# Designing a minibinder for a response regulator receiver protein

The target is a response regulator receiver protein from Desulfovibrionaceae.

Target sequence: MRILVVDDEQMVRENLVDYLEDEGLDVISVGSAEEALKLMKTEKADIAIVDMRLPVMHGNDLIIHLKAQHPDMDFIIHTGSVDYAVPPDVKAYGISSDNVLLKPVADMDLFIQKIRTLFGNKYDI

Starting binder: SREAKEEIKRRFSELLELLRESKGADPEERERILEYLEREVEEVLREFPEDMTPTTRWLFGYMLSQVRRRRRER

The predicted pose of the binder on its target:
């Protein structure tokens, strides 16, 4: 299983990558939506953890683009916006408030729990 | 200041790399790395109080808790 992390805040991104790798996951990470789209033309990931407040392209738009190119990809929304609501065009892909983790995530195990839920829906483990 | 925030980012990356390296070190070297890490993280938290966002402070606090836990395990 491979995880894509998209977050423009270097320290947040690095900490999350270290945590996920320590849990035994294969992780790739980028600092922008544009880099994510470029990378995903040639790479595969099962789950993307996406920051909503990315420079230039909002995380909602990134999810729509990635889902169009990678229909089987699942998403975890990682946002500091306490008032974030999943818009209808993202909900159409089956992404709901259950996919949202608010920054700061006080218990990092919530990432693994969410990943297992999404992965178990695809590959019963 | 901008310079302090860039220094904080650089320090975070360096300390995180050392933490990752400690996981593969023999027990004596690991303890030396963890002791150094604990001291340095505490110093960063003390040295830059006005230049840290709540997120940055949480990240260093999380690293410190990981270091302290691993020191107790050995």
């Amino acid at each position: 299983m491979r995880i894509l992390v998209v977050d423009d805040e270097q320290m947040v991104r690095e900490n999350l990558v270290d945590y996920l790798e320590d849990e035994g996951l294969d992780v790739i990470s980028v600092g922008s939506a544009e880099e994510a789209l470029k990378l995903m033309k040639t790479e595969k990931a099962d789950i993307a953890i996406v920051d909503m407040r990315l420079p230039v392209m909002h995380g909602n738009d990134l999810i729509i683009h990635l889902k169009a190119q990678h229909p089987d990809m699942d998403f975890i929304i990682h946002t500091g916006s306490v008032d974030y609501a999943v818009p209808p065009d993202v909900k159409a892909y089956g992404i709901s408030s259950d996919n949202v983790l608010l920054k700061p995530v006080a218990d990092m195990d919530l990432f693994i729990q969410k990943i297992r839920t999404l992965f178990g829906n695809k590959y019963d483990i | 200041s901008r310079e302090a925030k860039e220094e904080i980012k650089r320090r975070f990356s360096e300390l995180l790399e050392l933490l990752r390296e400690s996981k593969g070190a023999d027990p004596e070297e690991r303890e030396r790395i963890l002791e150094y890490l604990e001291r340095e993280v505490e110093e960063v938290l003390r040295e830059f109080p006005e230049d840290m966002t709540p997120t940055t402070r949480w990240l260093f606090g999380y690293m410190l808790s990981q270091v302290r836990r691993r020191r107790r395990e050995r």

All structures and binding effects described here come from computation rather than experiment.

## Round 1: K23R

K23R, in the binder's helix 1, is predicted to boost binding and gives the current lead. Both lysine and arginine form salt bridges with target Asp18 and Asp22, so the contacts alone do not explain the gain. Arginine's broader charged group may span the two carboxylates better.

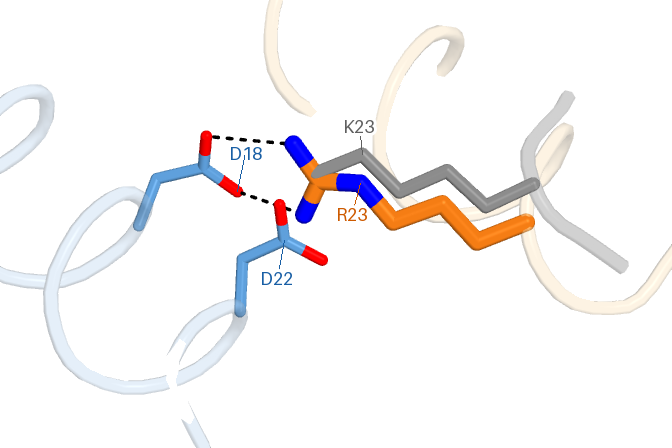
K23R beside target Asp18 and Asp22, with the old side chain gray, the new one orange and target residues blue. Only one of the repeated predictions is pictured each time, with dashes for its possible hydrogen bonds; the text goes by what most predictions agree on, which may be fewer bonds.

## Round 2: E50G, W58F

Pairing E50G in a loop with W58F in helix 3 comes out far behind in the prediction, and neither is kept. Binder Glu50 has no stable partner, while Trp58 rests against target Val105, Ala106 and Met108. The variant cannot be placed reliably, leaving the cause open.

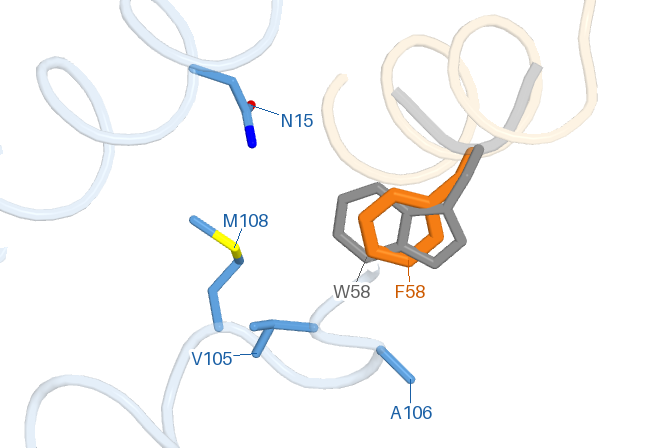
W58F with target Asn15, Val105, Ala106 and Met108.

## Round 3: T56A, Y62F

With T56A and Y62F in helix 3, the design is expected to be a weaker binder and is dropped. Ala56 keeps threonine's contact with target Met11, which binder Phe60 now joins. Without its hydroxyl, ring 62 trades target Asn15 for Tyr19 and retains Met108. Neither change can be singled out.

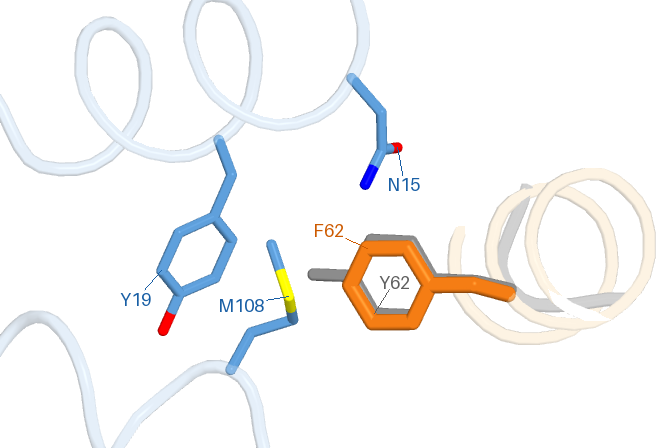
Y62F with target Asn15, Tyr19 and Met108.

## Round 4: K9Q, T55M, T56A

K9Q in helix 1, with T55M and T56A in helix 3, comes out ahead in the prediction, and all three stay. Thr55 only grazes target Val12, whereas Met55 lies against Val12, Lys103 and Pro104. This added nonpolar packing may help, though it is not tested alone. Binder positions 9 and 56 remain on target Met11, joined by Phe60, while binder Trp58 loses target Ala106.

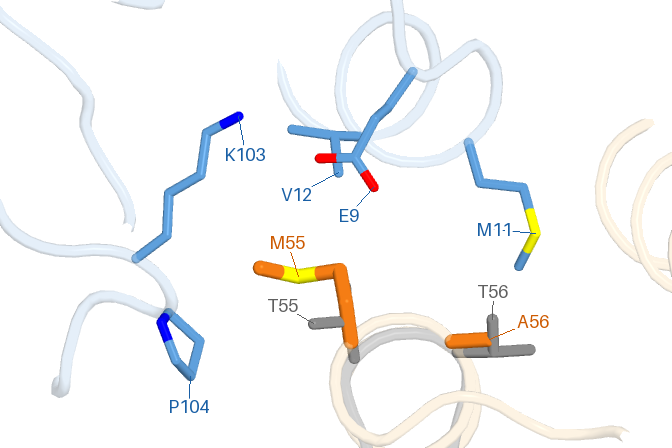
T55M and T56A with target Met11, Val12, Lys103 and Pro104.

## Round 5: R20K, F60Y

R20K in helix 1 and F60Y in helix 3 are together predicted to be helpful, and both carry forward. Lys20 keeps arginine's salt bridge to target Glu21 but now only packs against Asp18. Tyr60 stays on target Met11, and binder Trp58 gains target Val105. These shifts offer no clear explanation.

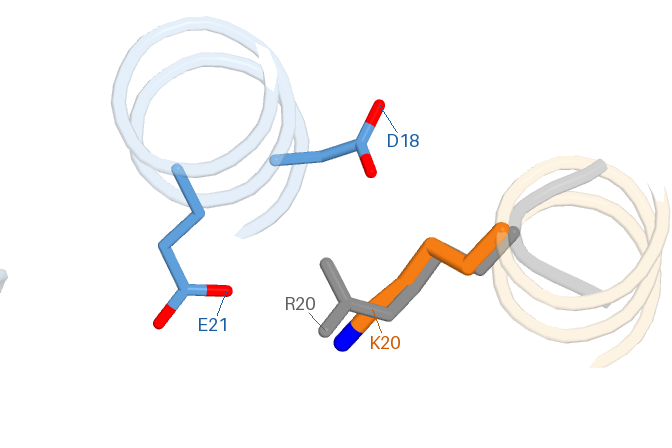
R20K with target Asp18 and Glu21.

## Round 6: R23A, Y62F

Combining R23A with Y62F is predicted to diminish binding sharply, so the current lead stands. No dependable binding arrangement emerges. Alanine cannot replace Arg23's bridges to target Asp18 and Asp22, a plausible cause, although the ring that meets target Asn15 and Met108 also changes.

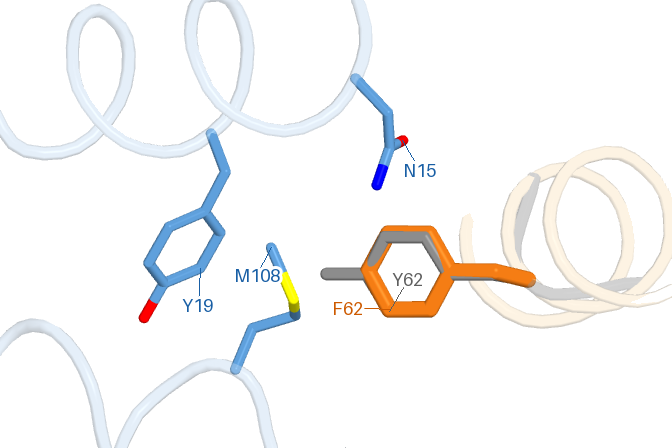
Y62F, overlaid on the earlier design's pose, with target Asn15, Tyr19 and Met108.

## Round 7: E43R, W58F, Y62F, Q66R

E43R in helix 2, plus W58F, Y62F and Q66R in helix 3, is expected to give a stronger binder, which becomes the current lead. Unlike Gln66, Arg66 forms salt bridges with target Asp18 and Asp22. Phe62 adds target Tyr19 to Asn15 and Met108, while Phe58 keeps target Pro104 and exchanges Val105 for Ala106. Binder Gln9 gains a hydrogen bond to target Gln10, and position 43 still has no lasting contact.

The new charge pairing may drive the gain. Both phenylalanines appeared in losing combinations, so their value may depend on accompanying changes.

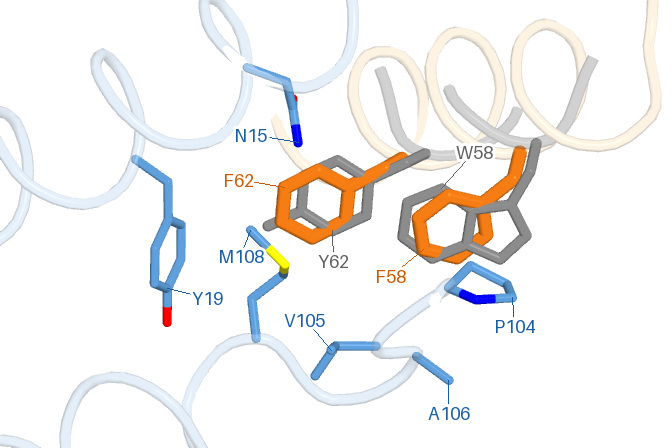
W58F and Y62F with target Asn15, Tyr19, Pro104, Val105, Ala106 and Met108.

## Round 8: Q9R, R70E

Q9R with R70E is predicted to be very harmful and is discarded. In the current lead, Gln9 meets target Gln10 and Met11, and Arg70 in helix 3 bridges to target Asp22. The variant's placement is uncertain, but a glutamate facing that aspartate could be repelled.

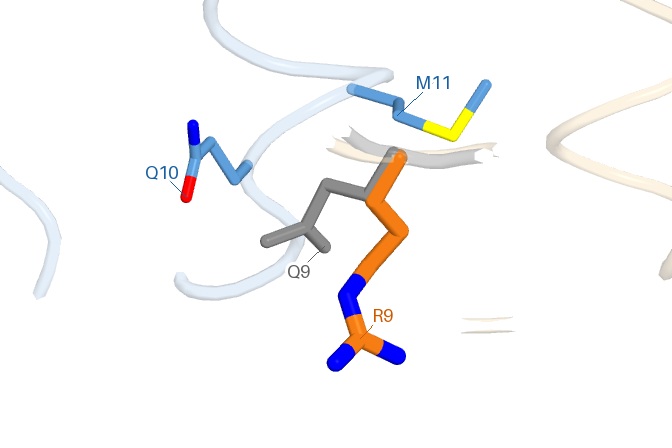
Q9R, overlaid on the earlier design's pose, with target Gln10 and Met11.

## Round 9: F62R

F62R alone falls far behind in the prediction and is not kept. Arg62 hydrogen-bonds to the backbone of target Val105 and Ala106 and still touches Met108, but loses Asn15 and Tyr19. The new polar bonds apparently cannot replace an aromatic ring on this partly nonpolar surface.

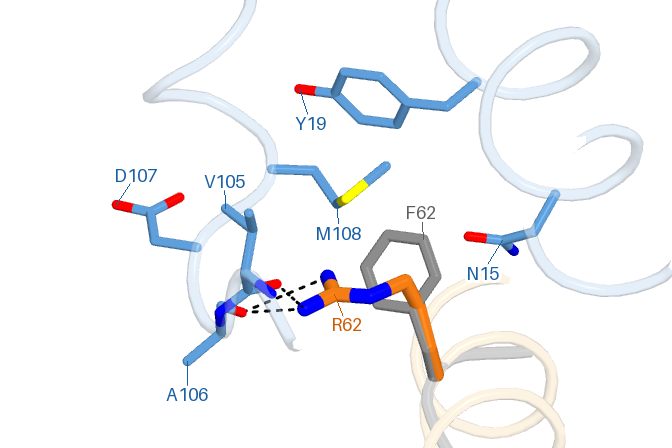
F62R with target Asn15, Tyr19, Val105, Ala106 and Met108.

## Round 10: E17A, K20R, Y60F, R74Q

E17A, K20R, Y60F and R74Q are collectively predicted to be harmless but offer no advantage, so the current lead stays. Arg20 bridges to target Asp18 as well as Glu21, and either ring at 60 covers target Met11. Binder positions 17 (helix 1) and 74 (the tail) have no consistent partner before or after. An extra salt bridge need not improve a design.

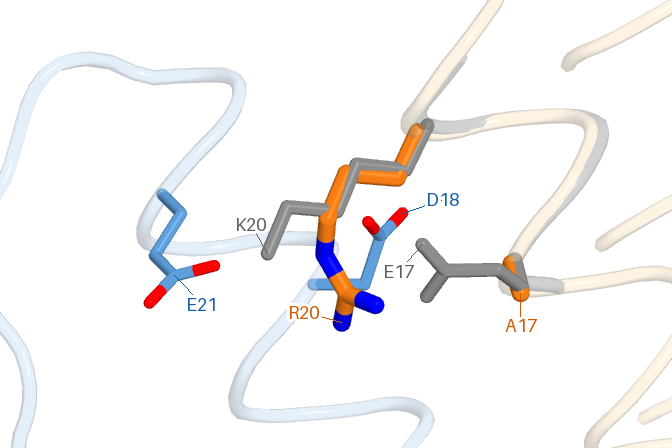
K20R and E17A with target Asp18 and Glu21.

## Round 11: Q9M, A56M

With Q9M and A56M, a much weaker binder is expected, and both are dropped. Met9 still lies against target Gln10 and Met11 but cannot make glutamine's hydrogen bond. Met56, like alanine, touches target Met11. The lost bond, crowding at 56, or both could be responsible.

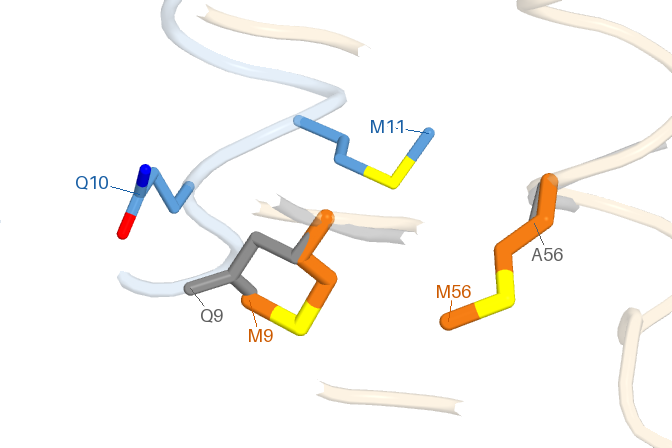
Q9M and A56M with target Gln10 and Met11.

## Round 12: R23K, F62Y, R66Q

R23K, F62Y and R66Q restore three starting residues and are predicted to diminish binding greatly, so none is adopted. The complex is too uncertain to read. Replacing both arginines that grip target Asp18 and Asp22 may matter, as may adding a hydroxyl beside target Tyr19.

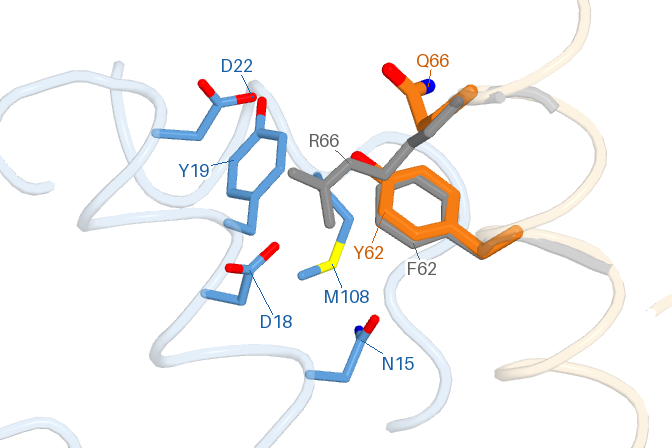
F62Y and R66Q, overlaid on the earlier design's pose, with target Asn15, Asp18, Tyr19, Asp22 and Met108.

## Round 13: Q9R, F62Y, R70Q

The combination of Q9R, F62Y and R70Q comes out behind in the prediction and is set aside. Arg9 keeps target Met11 but loses Gln10, Tyr62 loses target Tyr19, and neutral Gln70 gives up the bridge to target Asp22. Any of these losses could contribute.

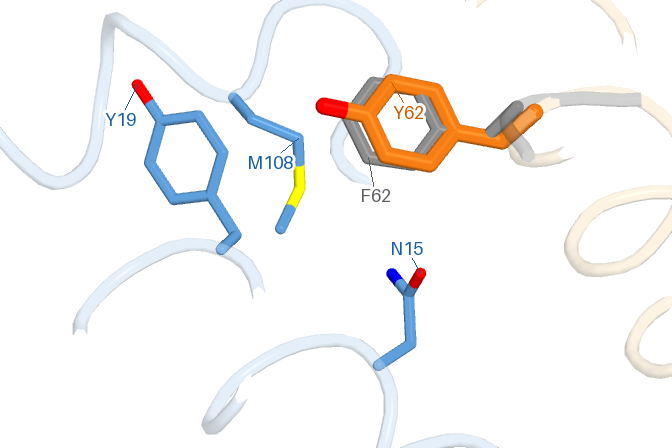
F62Y with target Asn15, Tyr19 and Met108.

## Round 14: L19N, R70Y

L19N in helix 1 and R70Y are jointly predicted to be harmful, leaving the current lead in place. Binder Leu19 only brushes target Asp18, whereas Asn19 hydrogen-bonds to it and to Asp22. Tyr70 replaces the salt bridge to target Asp22 with packing and a hydrogen bond. Target Glu21 switches from binder Lys20 to Arg23, and binder Arg66 gains target Tyr19. Neutral hydrogen bonds may be a poor substitute for charge here.

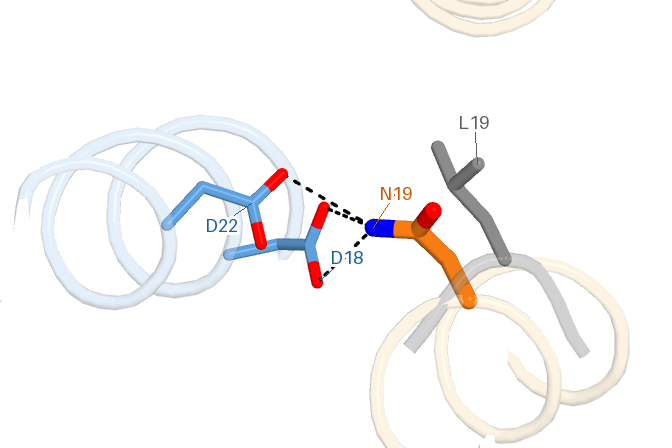
L19N with target Asp18 and Asp22.

## Round 15: L19F, R74Q

L19F with R74Q is predicted to boost binding, and both enter the current lead. Binder Phe19, like leucine, just skims target Asp18, and position 74 remains without a regular partner. Binder Arg66 now rests against target Tyr19, so the benefit may be indirect.

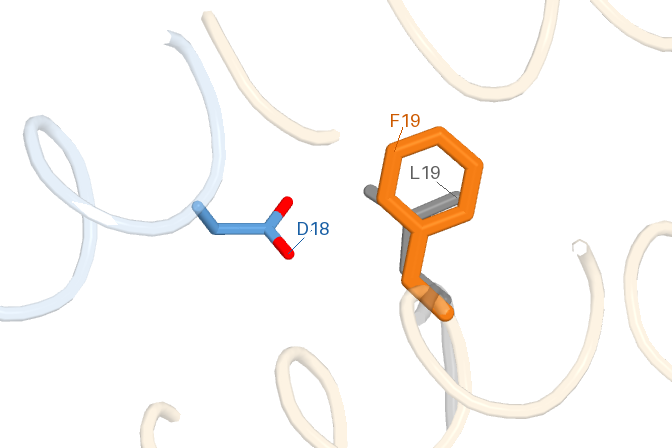
L19F with target Asp18.

## Round 16: F19L, R23V, L59K

F19L, R23V and L59K put the design far behind in the prediction and are rejected. The binder docks differently: Leu19 and Val23 leave the acidic patch and merely graze target Ile125, while Lys59 meets target Phe119. Valine cannot form Arg23's salt bridges, and a charge probably suits poorly the spot where Leu59, in helix 3, covers target Met11, Val12 and Asn15.

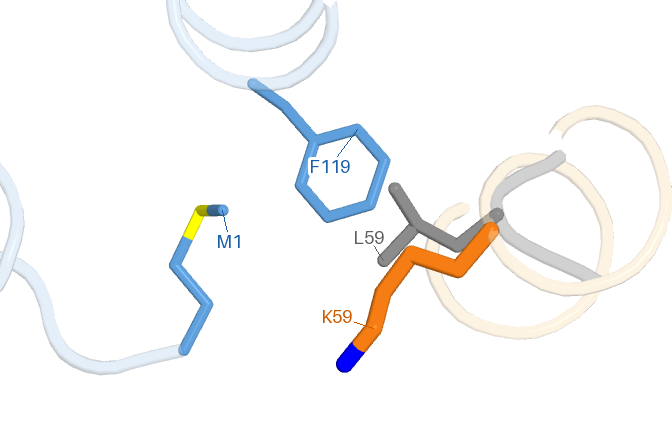
L59K, with the old binder overlaid on the new pose, beside target Met1 and Phe119.

## The final design and what the target wants

The best design comes from round 15 and is expected to be a far stronger binder than the start. It carries K9Q, L19F, R20K, K23R, E43R, T55M, T56A, W58F, F60Y, Y62F, Q66R and R74Q.

Final binder: SREAKEEIQRRFSELLELFKESRGADPEERERILEYLEREVERVLREFPEDMTPMARFLYGFMLSRVRRRRREQ

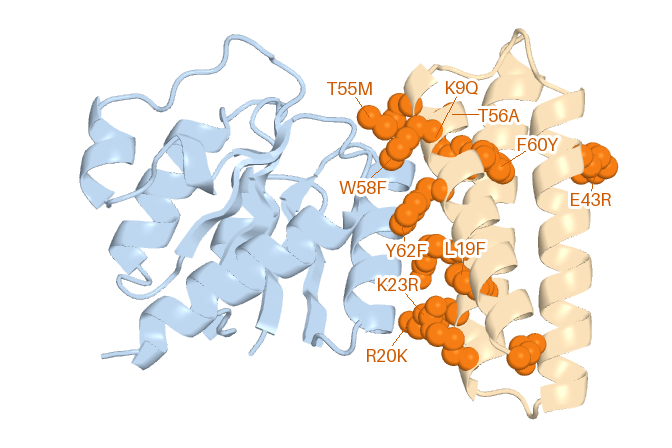
The final complex, with the target pale blue, the binder pale orange and side chains that differ from the start as orange spheres.

The predictions favor positive charge facing target Asp18, Glu21 and Asp22: arginine at binder positions 23, 66 and 70, and lysine or arginine at 20. They also favor nonpolar packing from helix 3, with Met55, Phe58, Leu59 and Phe62 covering the target around Val12, Tyr19, Pro104 and Met108. A small residue at 56 and a ring at 60 suit target Met11. In helix 1, Gln9 and Ser13 hydrogen-bond to target Gln10, while Phe12 and Leu16 add packing, though the last three are never varied.

The clearest thing to avoid is arginine at 62. Designs that remove the charge at 23 or 70, replace Gln9, put methionine at 56 or put lysine at 59 also fare poorly in the predictions. Only K23R and F62R are tested alone, so the other preferences are inferred from combinations.